# Tuning a minibinder against a leucine-rich repeat surface

The surface covered by this binder lay at the N-terminal end of the target sequence, where an exposed strand runs between loops beside a short helix. The target was a Malvaceae protein, the probable LRR receptor-like serine/threonine-protein kinase At3g47570, possibly represented here by just one domain.

Target sequence: MLIKLALNENNLQGSIPISLGNCQNLLLLDLSNNNLSGSIPYEVLRLQSLSIWLDLSSNYLTGELPGEVEKLKNLGRFYCSQNRLSGLLPRNLGSCVSLETLSLDNNLFEGPIPSSWSSLRGLVQLDLSDNNLSGGIPAFFATFGALKYLNLSFNDFDGVIPSEGVFKNASATFVQGNNC

Starting binder, 73 residues: MLTKLERLLELIEEFEEAVEEAEDEDLDDLVLESDDFRIEWVPYGGFIVFLDDEDSYGYLYLPDAEPVDEFER

Here is the predicted structure of the unmutated complex.
Amino acid sequence: MLIKLALNENNLQGSIPISLGNCQNLLLLDLSNNNLSGSIPYEVLRLQSLSIWLDLSSNYLTGELPGEVEKLKNLGRFYCSQNRLSGLLPRNLGSCVSLETLSLDNNLFEGPIPSSWSSLRGLVQLDLSDNNLSGGIPAFFATFGALKYLNLSFNDFDGVIPSEGVFKNASATFVQGNNC
Amino acid sequence: MLTKLERLLELIEEFEEAVEEAEDEDLDDLVLESDDFRIEWVPYGGFIVFLDDEDSYGYLYLPDAEPVDEFER
């Protein structure tokens, strides 16, 4: 009946085991700052009990972020920074309505920020910096009343930078290193 | 063939069973050890997992292992 597992900073190697998806009572999983490789198993993203945080950052994880991330409806903080994740940002992450912190920076994500992320109205911190993201910077971020930190720097965004909401706060919003 | 993390997950299952069987015994003395790992009971229902050496460790928590205290309250 494991409810919290923190193994961060331990030089763990190999892939994230699919059997970790059997820990159906986990509220917190921290595997950050290891040498884990391979893709994120979708079985781990079905741990609907995750509520405190899921931290997979600072590993060598590859592949796409599975759409099963939509299952994590209670998750408050999600960190997958500093990996080699690629492909599109999952539109279904917009279903994770409890998120306050989302960090996917320093990966190889491409394509646009999905319009479905307009549902993430509880976000306090969003970091998507240092990817290959493209398209316009969504105006809906200006409507996020709780948003206090927005980092979109070092991508391929273009078009007009929104001028309202969080975008009025130069110390909290970072958009440099794009094509805007 | 099993990774270190896979072996640890198997050991955690074994440890959970040991905790259930020790309900009348002192949990403070409960230790499970293998070649690569050592799991020890700590206060507040947690466990320290030692990985290879004393400088590498992690934490796990089981809800049924909460200390009994007449505090409180």
């Amino acid at each position: 009946m494991l409810i919290k597992l923190a193994l961060n900073e331990n030089n763990l190697q190999g892939s994230i085991p699919i059997s970790l998806g059997n820990c159906q009572n986990l509220l917190l999983l921290d595997l950050s700052n290891n040498n884990l490789s391979g893709s994120i198993p979708y079985e781990v993203l079905r741990l609907q009990s995750l509520s405190i945080w899921l931290d997979l950052s600072s590993n060598y994880l590859t592949g796409e972020l599975p759409g099963e991330v939509e299952k994590l409806k209670n998750l408050g903080r999600f960190y997958c920074s500093q990996n080699r994740l690629s492909g599109l940002l999952p539109r279904n992450l917009g279903s994770c309505v409890s998120l306050e912190t989302l960090s996917l920076d320093n990966n190889l994500f491409e394509g646009p920020i999905p319009s479905s992320w307009s549902s993430l109205r509880g976000l306090v911190q969003l970091d998507l910096s240092d990817n290959n993201l493209s398209g316009g910077i969504p105006a809906f971020f200006a409507t996020f009343g709780a948003l206090k930190y927005l980092n979109l720097s070092f991508n391929d965004f273009d078009g007009v930078i929104p001028s309202e909401g969080v975008f009025k706060n130069a110390s909290a919003t970072f958009v440099q290193g794009n094509n805007c | 063939m099993l990774t270190k993390l896979e072996r640890l997950l198997e050991l955690i299952e074994e440890f959970e069973e040991a905790v259930e069987e020790a309900e009348d015994e002192d949990l403070d003395d409960l230790v499970l050890e293998s070649d690569d790992f050592r799991i020890e009971w700590v206060p507040y229902g947690g466990f320290i997992v030692f990985l290879d050496d004393e400088d590498s460790y992690g934490y796990l928590y089981l809800p049924d292992a909460e200390p009994v205290d007449e505090f409180e309250r």

The binder's first helix rested on the target's Leu7, Pro17 and Leu20, while its fourth strand paired with the target's Ile3, Lys4 and Ala6. All structures and binding effects here are computed estimates that only experiments could confirm.

## Variant 1: S34T

The binder's Ser34 sat in a loop, with no lasting target contact. Applied to the starting design, S34T was predicted to favor binding and became the running best.

Thr34 also stayed off the target, but the binder's Ser56 gained a hydrogen bond to target Asn10, suggesting an indirect effect.

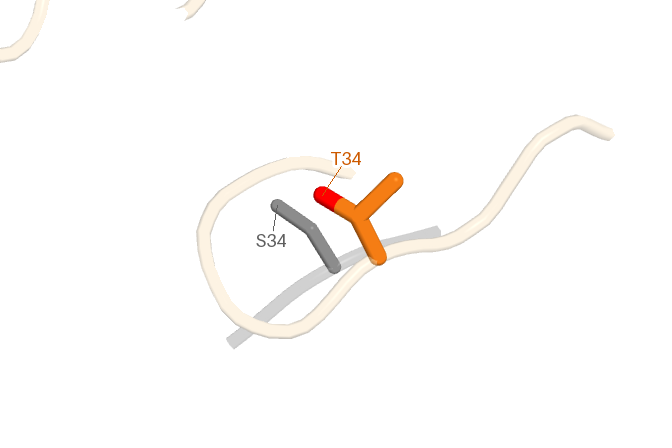
S34T, with no target residue near enough to draw; close-ups show old side chains in gray, new ones in orange and target residues in blue. These views use one predicted model apiece and draw its polar contacts as dashes; some don't hold up in repeat predictions, and the text doesn't count them.

## Variant 2: D53E+Y59R

The binder's loop residue Asp53 had no stable contact, while Tyr59 in strand 4 paired backbones with target Ala6. With both mutations applied, predicted binding went down, and they were dropped.

Arg59 kept the pairing and Glu53 grazed target Asn11. The binder's Glu16 lost its hydrogen bond to target Met1, which may have contributed.

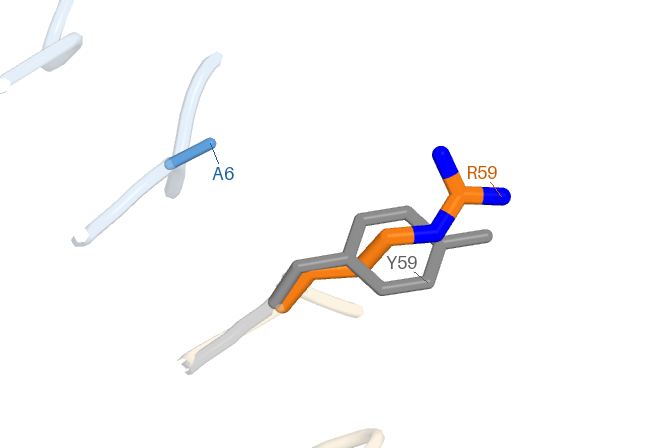
Y59R beside target Ala6.

## Variant 3: E20R+L60T+Y61Q+P63S

The binder's helical Glu20 had no regular partner. Its Leu60 touched target Leu2 and Leu5, Tyr61 paired with Ile3 and Lys4, and Pro63 lay against Met1 and Ile3. Edited this way, the binder was expected to bind far less strongly and was set aside.

Gln61 and Ser63 added hydrogen bonds to target Lys4 and Met1, and Arg20 brushed Met1, but Thr60 lost Leu5 and Ser63 lost Ile3. Polar bonds were probably poor compensation for hydrophobic contact.

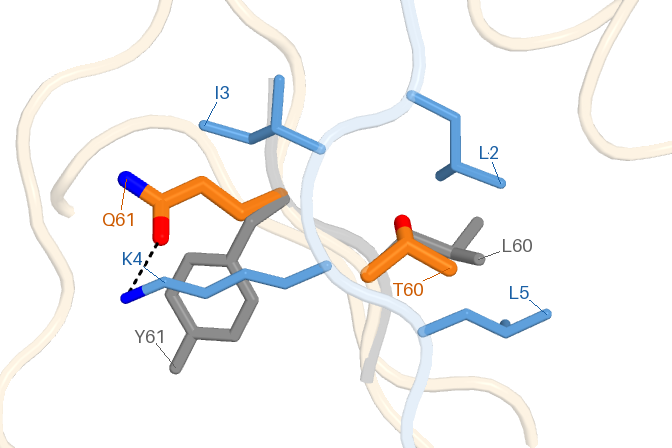
Y61Q and L60T with target Leu2, Ile3, Lys4 and Leu5.

## Variant 4: L51I+S56Q+Y57R+L62V

The binder's Leu51, Ser56 and Tyr57 all met target Asn10, and Leu62 rested on target Leu2. Against the running best, this variant's computed binding was far worse, so it was discarded.

Arg57 kept its backbone hydrogen bond, but Gln56 touched Asn10 without one. Ile51 and Val62, both branched near the backbone, only skimmed the target, plausibly loosening both ends of the strand.

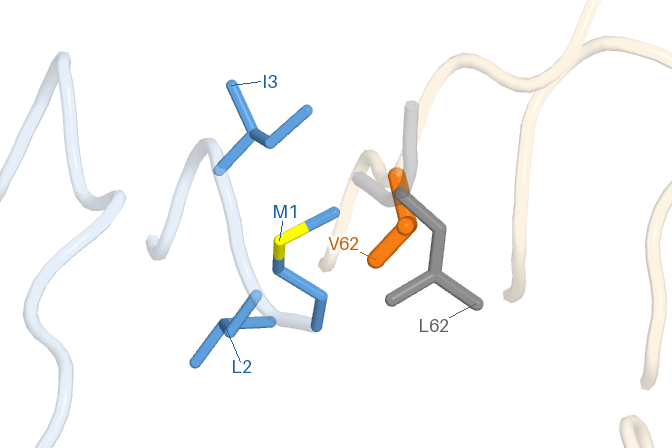
L62V near target Met1, Leu2 and Ile3.

## Variant 5: Y61F+L62W

The binder's Tyr61 lay along target Ile3 and Lys4, and Leu62 against Leu2. Together, these mutations favored predicted binding and joined the running best.

Phe61 preserved the backbone pairing, and Trp62 covered both Met1 and Leu2 of the target. That broader cover may have outweighed packing lost at binder positions 5, 60, 61 and 63.

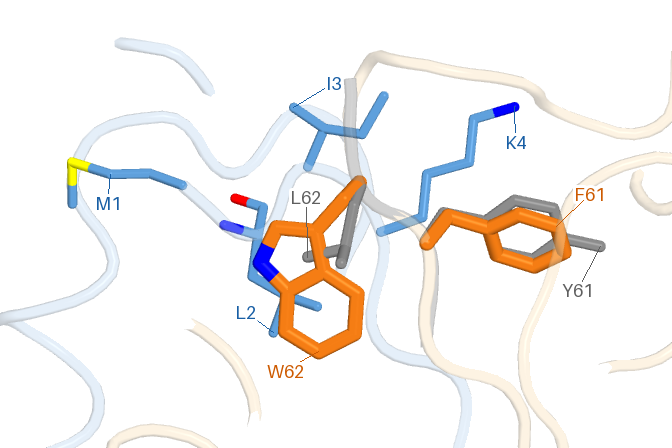
Y61F and L62W with target Met1, Leu2, Ile3 and Lys4.

## Variant 6: L8I+I12S+L51E+F71Q

In the binder's first helix, Leu8 touched target Leu7, and Ile12 grazed Leu2 and Leu5. Its Leu51 met Asn10, and Phe71 nestled against Lys4, Leu28 and Trp53. Modelled binding fell with these mutations, and none was kept.

Ile8 held its contact and Ser12 still grazed Leu2, but Glu51 and Gln71 disengaged. Losing an aromatic ring from a largely hydrophobic patch was a likely cost.

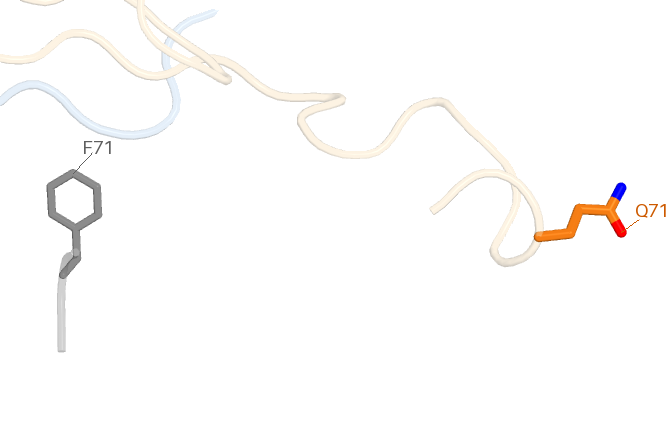
F71Q, with the old binder laid onto the new pose and no target residue near enough to draw.

## Variant 7: L8I+G58W

The binder's Leu8 leaned on target Leu7, and Gly58 in strand 4 lay lightly against Ala6 and Leu7. This binder was predicted to bind far less strongly and was abandoned.

Ile8 retained Leu7, while Trp58 spread across target Ala6, Leu7, Asn8 and Asn10. The flanking Tyr57 and Tyr59 lost their backbone hydrogen bonds, suggesting that the bulky ring pried the strands apart.

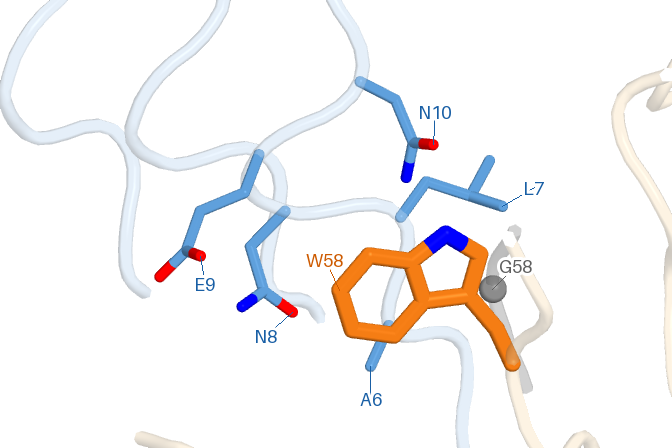
G58W against target residues Ala6 through Asn10.

## Variant 8: Y57G+L60P

The binder's Tyr57 bonded through its backbone to target Asn10, and Leu60 brushed Leu2, Lys4 and Leu5. The variant's predicted binding was judged far worse, leaving the running best unchanged.

No reliable bound arrangement emerged. Glycine is flexible and proline lacks a backbone NH, so either could have disrupted the strand.

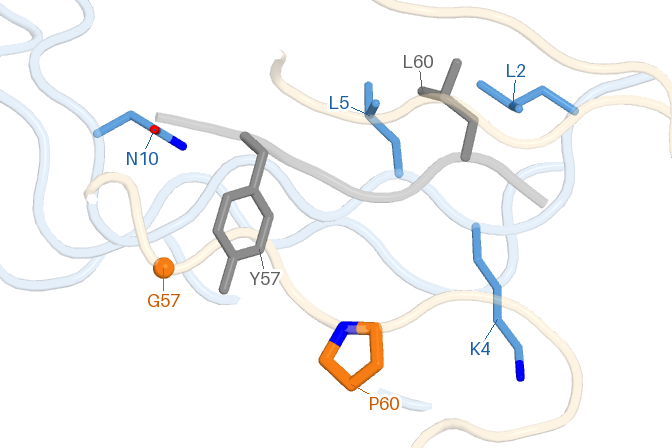
Y57G and L60P laid onto the earlier design's pose, near target Leu2, Lys4, Leu5 and Asn10.

## Variant 9: L8M+E72K

The binder's Leu8 contacted target Leu7, while Glu72 in the tail had no steady partner. The pair disfavored computed binding and was not retained.

Met8 still met Leu7, and Lys72 stayed free. Nearby packing shifted, but the contacts offered no clear explanation.

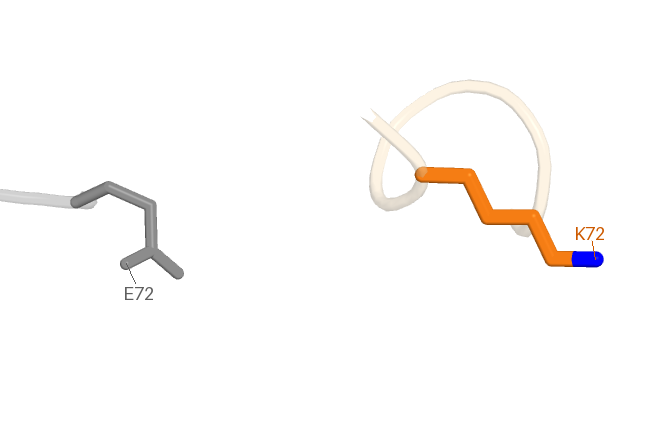
E72K, with the old binder laid onto the new pose and no target residue near enough to draw.

## Variant 10: W62L

The binder's Trp62 covered target Met1 and Leu2. With leucine restored, predicted binding went down, so tryptophan stayed.

Leu62 reached only Leu2. Although the binder's Leu60 and Pro63 regained contacts, the larger ring apparently served this background better.

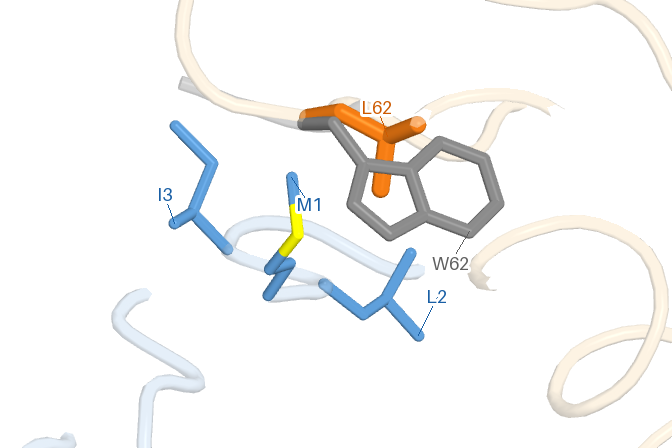
W62L beside target Met1, Leu2 and Ile3.

## Variant 11: D36E+D69E

Neither Asp36 nor Asp69, both in binder loops, touched the target consistently. With both lengthened to glutamate, the binder was expected to bind more strongly and became the running best.

Both remained unengaged, so any benefit was probably indirect: the binder's Glu20 now hydrogen-bonded to the backbone of target Met1, and its Arg73 formed a salt bridge with target Asp55.

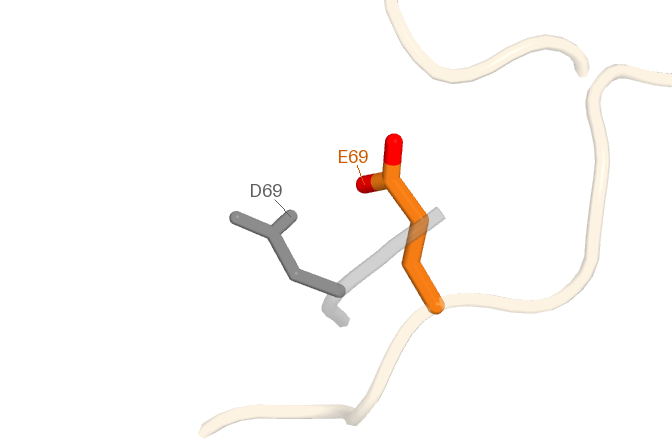
D69E, with no target residue near enough to draw.

## Variant 12: W62L

In the updated binder, Trp62 still spanned target Met1 and Leu2. Compared with this running best, the leucine variant's modelled binding was worse, and it was dropped.

Leu62 again touched only Leu2, and the binder's Glu20 lost its bond to Met1. A looser hold on that terminus may explain the decline.

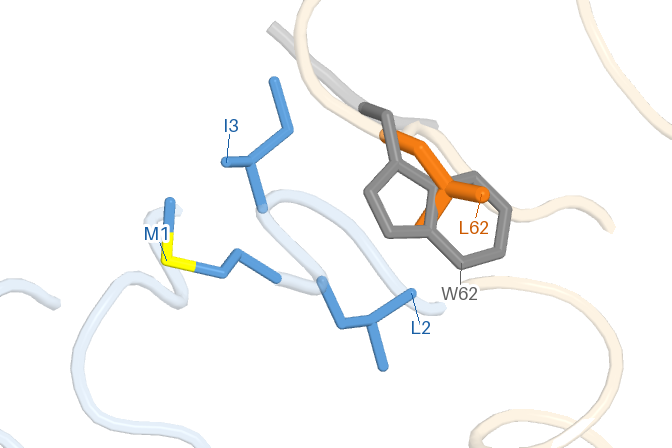
W62L with target Met1, Leu2 and Ile3.

## Variant 13: T34S+Y59E+W62F+E69P

The binder's Thr34 and Glu69 lacked stable contacts, Tyr59 paired with target Ala6, and Trp62 covered Met1 and Leu2. Applied together, the mutations strongly disfavored predicted binding and were discarded.

Glu59 added a salt bridge to target Lys4, and Phe62 kept both partners. The binder's Phe71 lost contact with target Ala6, perhaps because Pro69 redirected the tail, though no single cause was isolated.

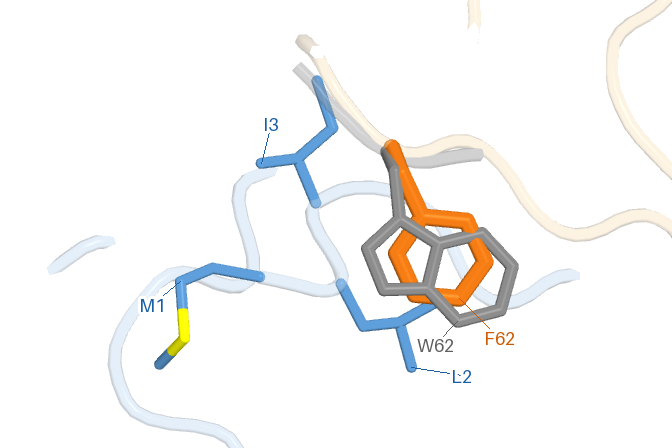
W62F near target Met1, Leu2 and Ile3.

## Variant 14: E16V+F47K+W62L+A65G

The binder's helical Glu16 hydrogen-bonded to target Met1, and Trp62 lay over Met1 and Leu2. Phe47 in strand 3 and Ala65 in a loop had no lasting contacts. Predicted binding went up with this set, which became the running best.

Val16 only grazed Met1, and Lys47 and Gly65 stayed free. The binder's Ile12 and Leu60 joined Leu62 on target Leu2, while Phe50 met Asn10 as Leu51 and Ser56 lost their holds there. Since W62L alone had twice lowered predicted binding, the gain presumably depended on its companions.

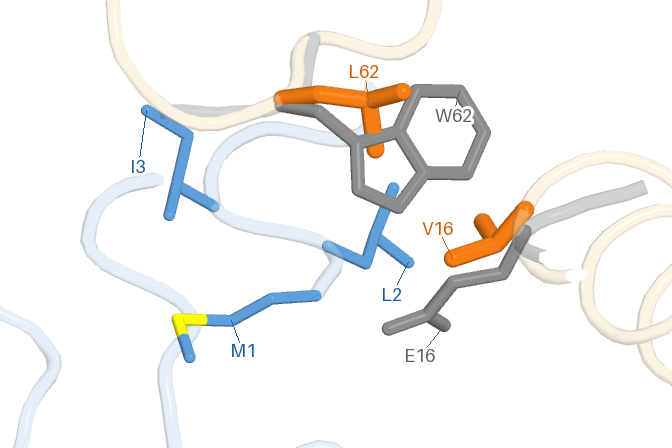
W62L and E16V around target Met1, Leu2 and Ile3.

## Variant 15: E20F+L62A

The binder's Glu20 bonded to the backbone of target Met1, and Leu62 rested on Leu2. So edited, the binder was predicted to bind far less strongly, and the running best stood.

Phe20 found no stable partner and Ala62 merely brushed target Ile3. Closer contact between the binder's Val16 and Met1 apparently could not replace both lost interactions.

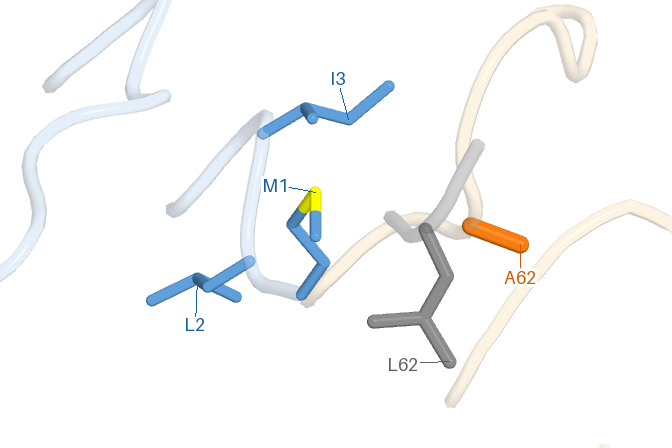
L62A near target Met1, Leu2 and Ile3.

## What this target wants

Variant 14 was the overall best, with a confidently modelled interface and far better predicted binding than the start. It carried E16V+S34T+D36E+F47K+Y61F+A65G+D69E.

Final binder: MLTKLERLLELIEEFVEAVEEAEDEDLDDLVLETDEFRIEWVPYGGKIVFLDDEDSYGYLFLPDGEPVEEFER

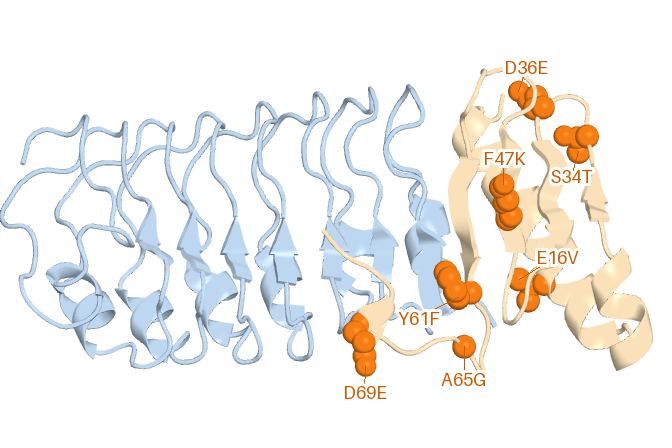
The final complex, with the target pale blue, the binder pale orange and side chains that differ from the start as orange spheres.

The predictions favor an intact binder strand from Tyr57 to Phe61, hydrogen-bonded through its backbone to target Asn10, Ala6, Lys4 and Ile3, with little Gly58 leaving room to pair. They also favor hydrophobic cover: binder Ile12, Leu60 and leucine or tryptophan at 62 (depending on background) on target Leu2, Pro63 on Met1 and Ile3, helical leucines on Leu7, Pro17 and Leu20, and Phe71 on Leu28 and Trp53. At the edges, binder Glu20 and Arg73 supplied polar links to target Met1 and Asp55.

Though mostly drawn from combined mutations, the predictions argue against bulk at binder position 58, glycine at 57, proline at 60, small residues at 62, and polar replacements for the hydrophobic contacts.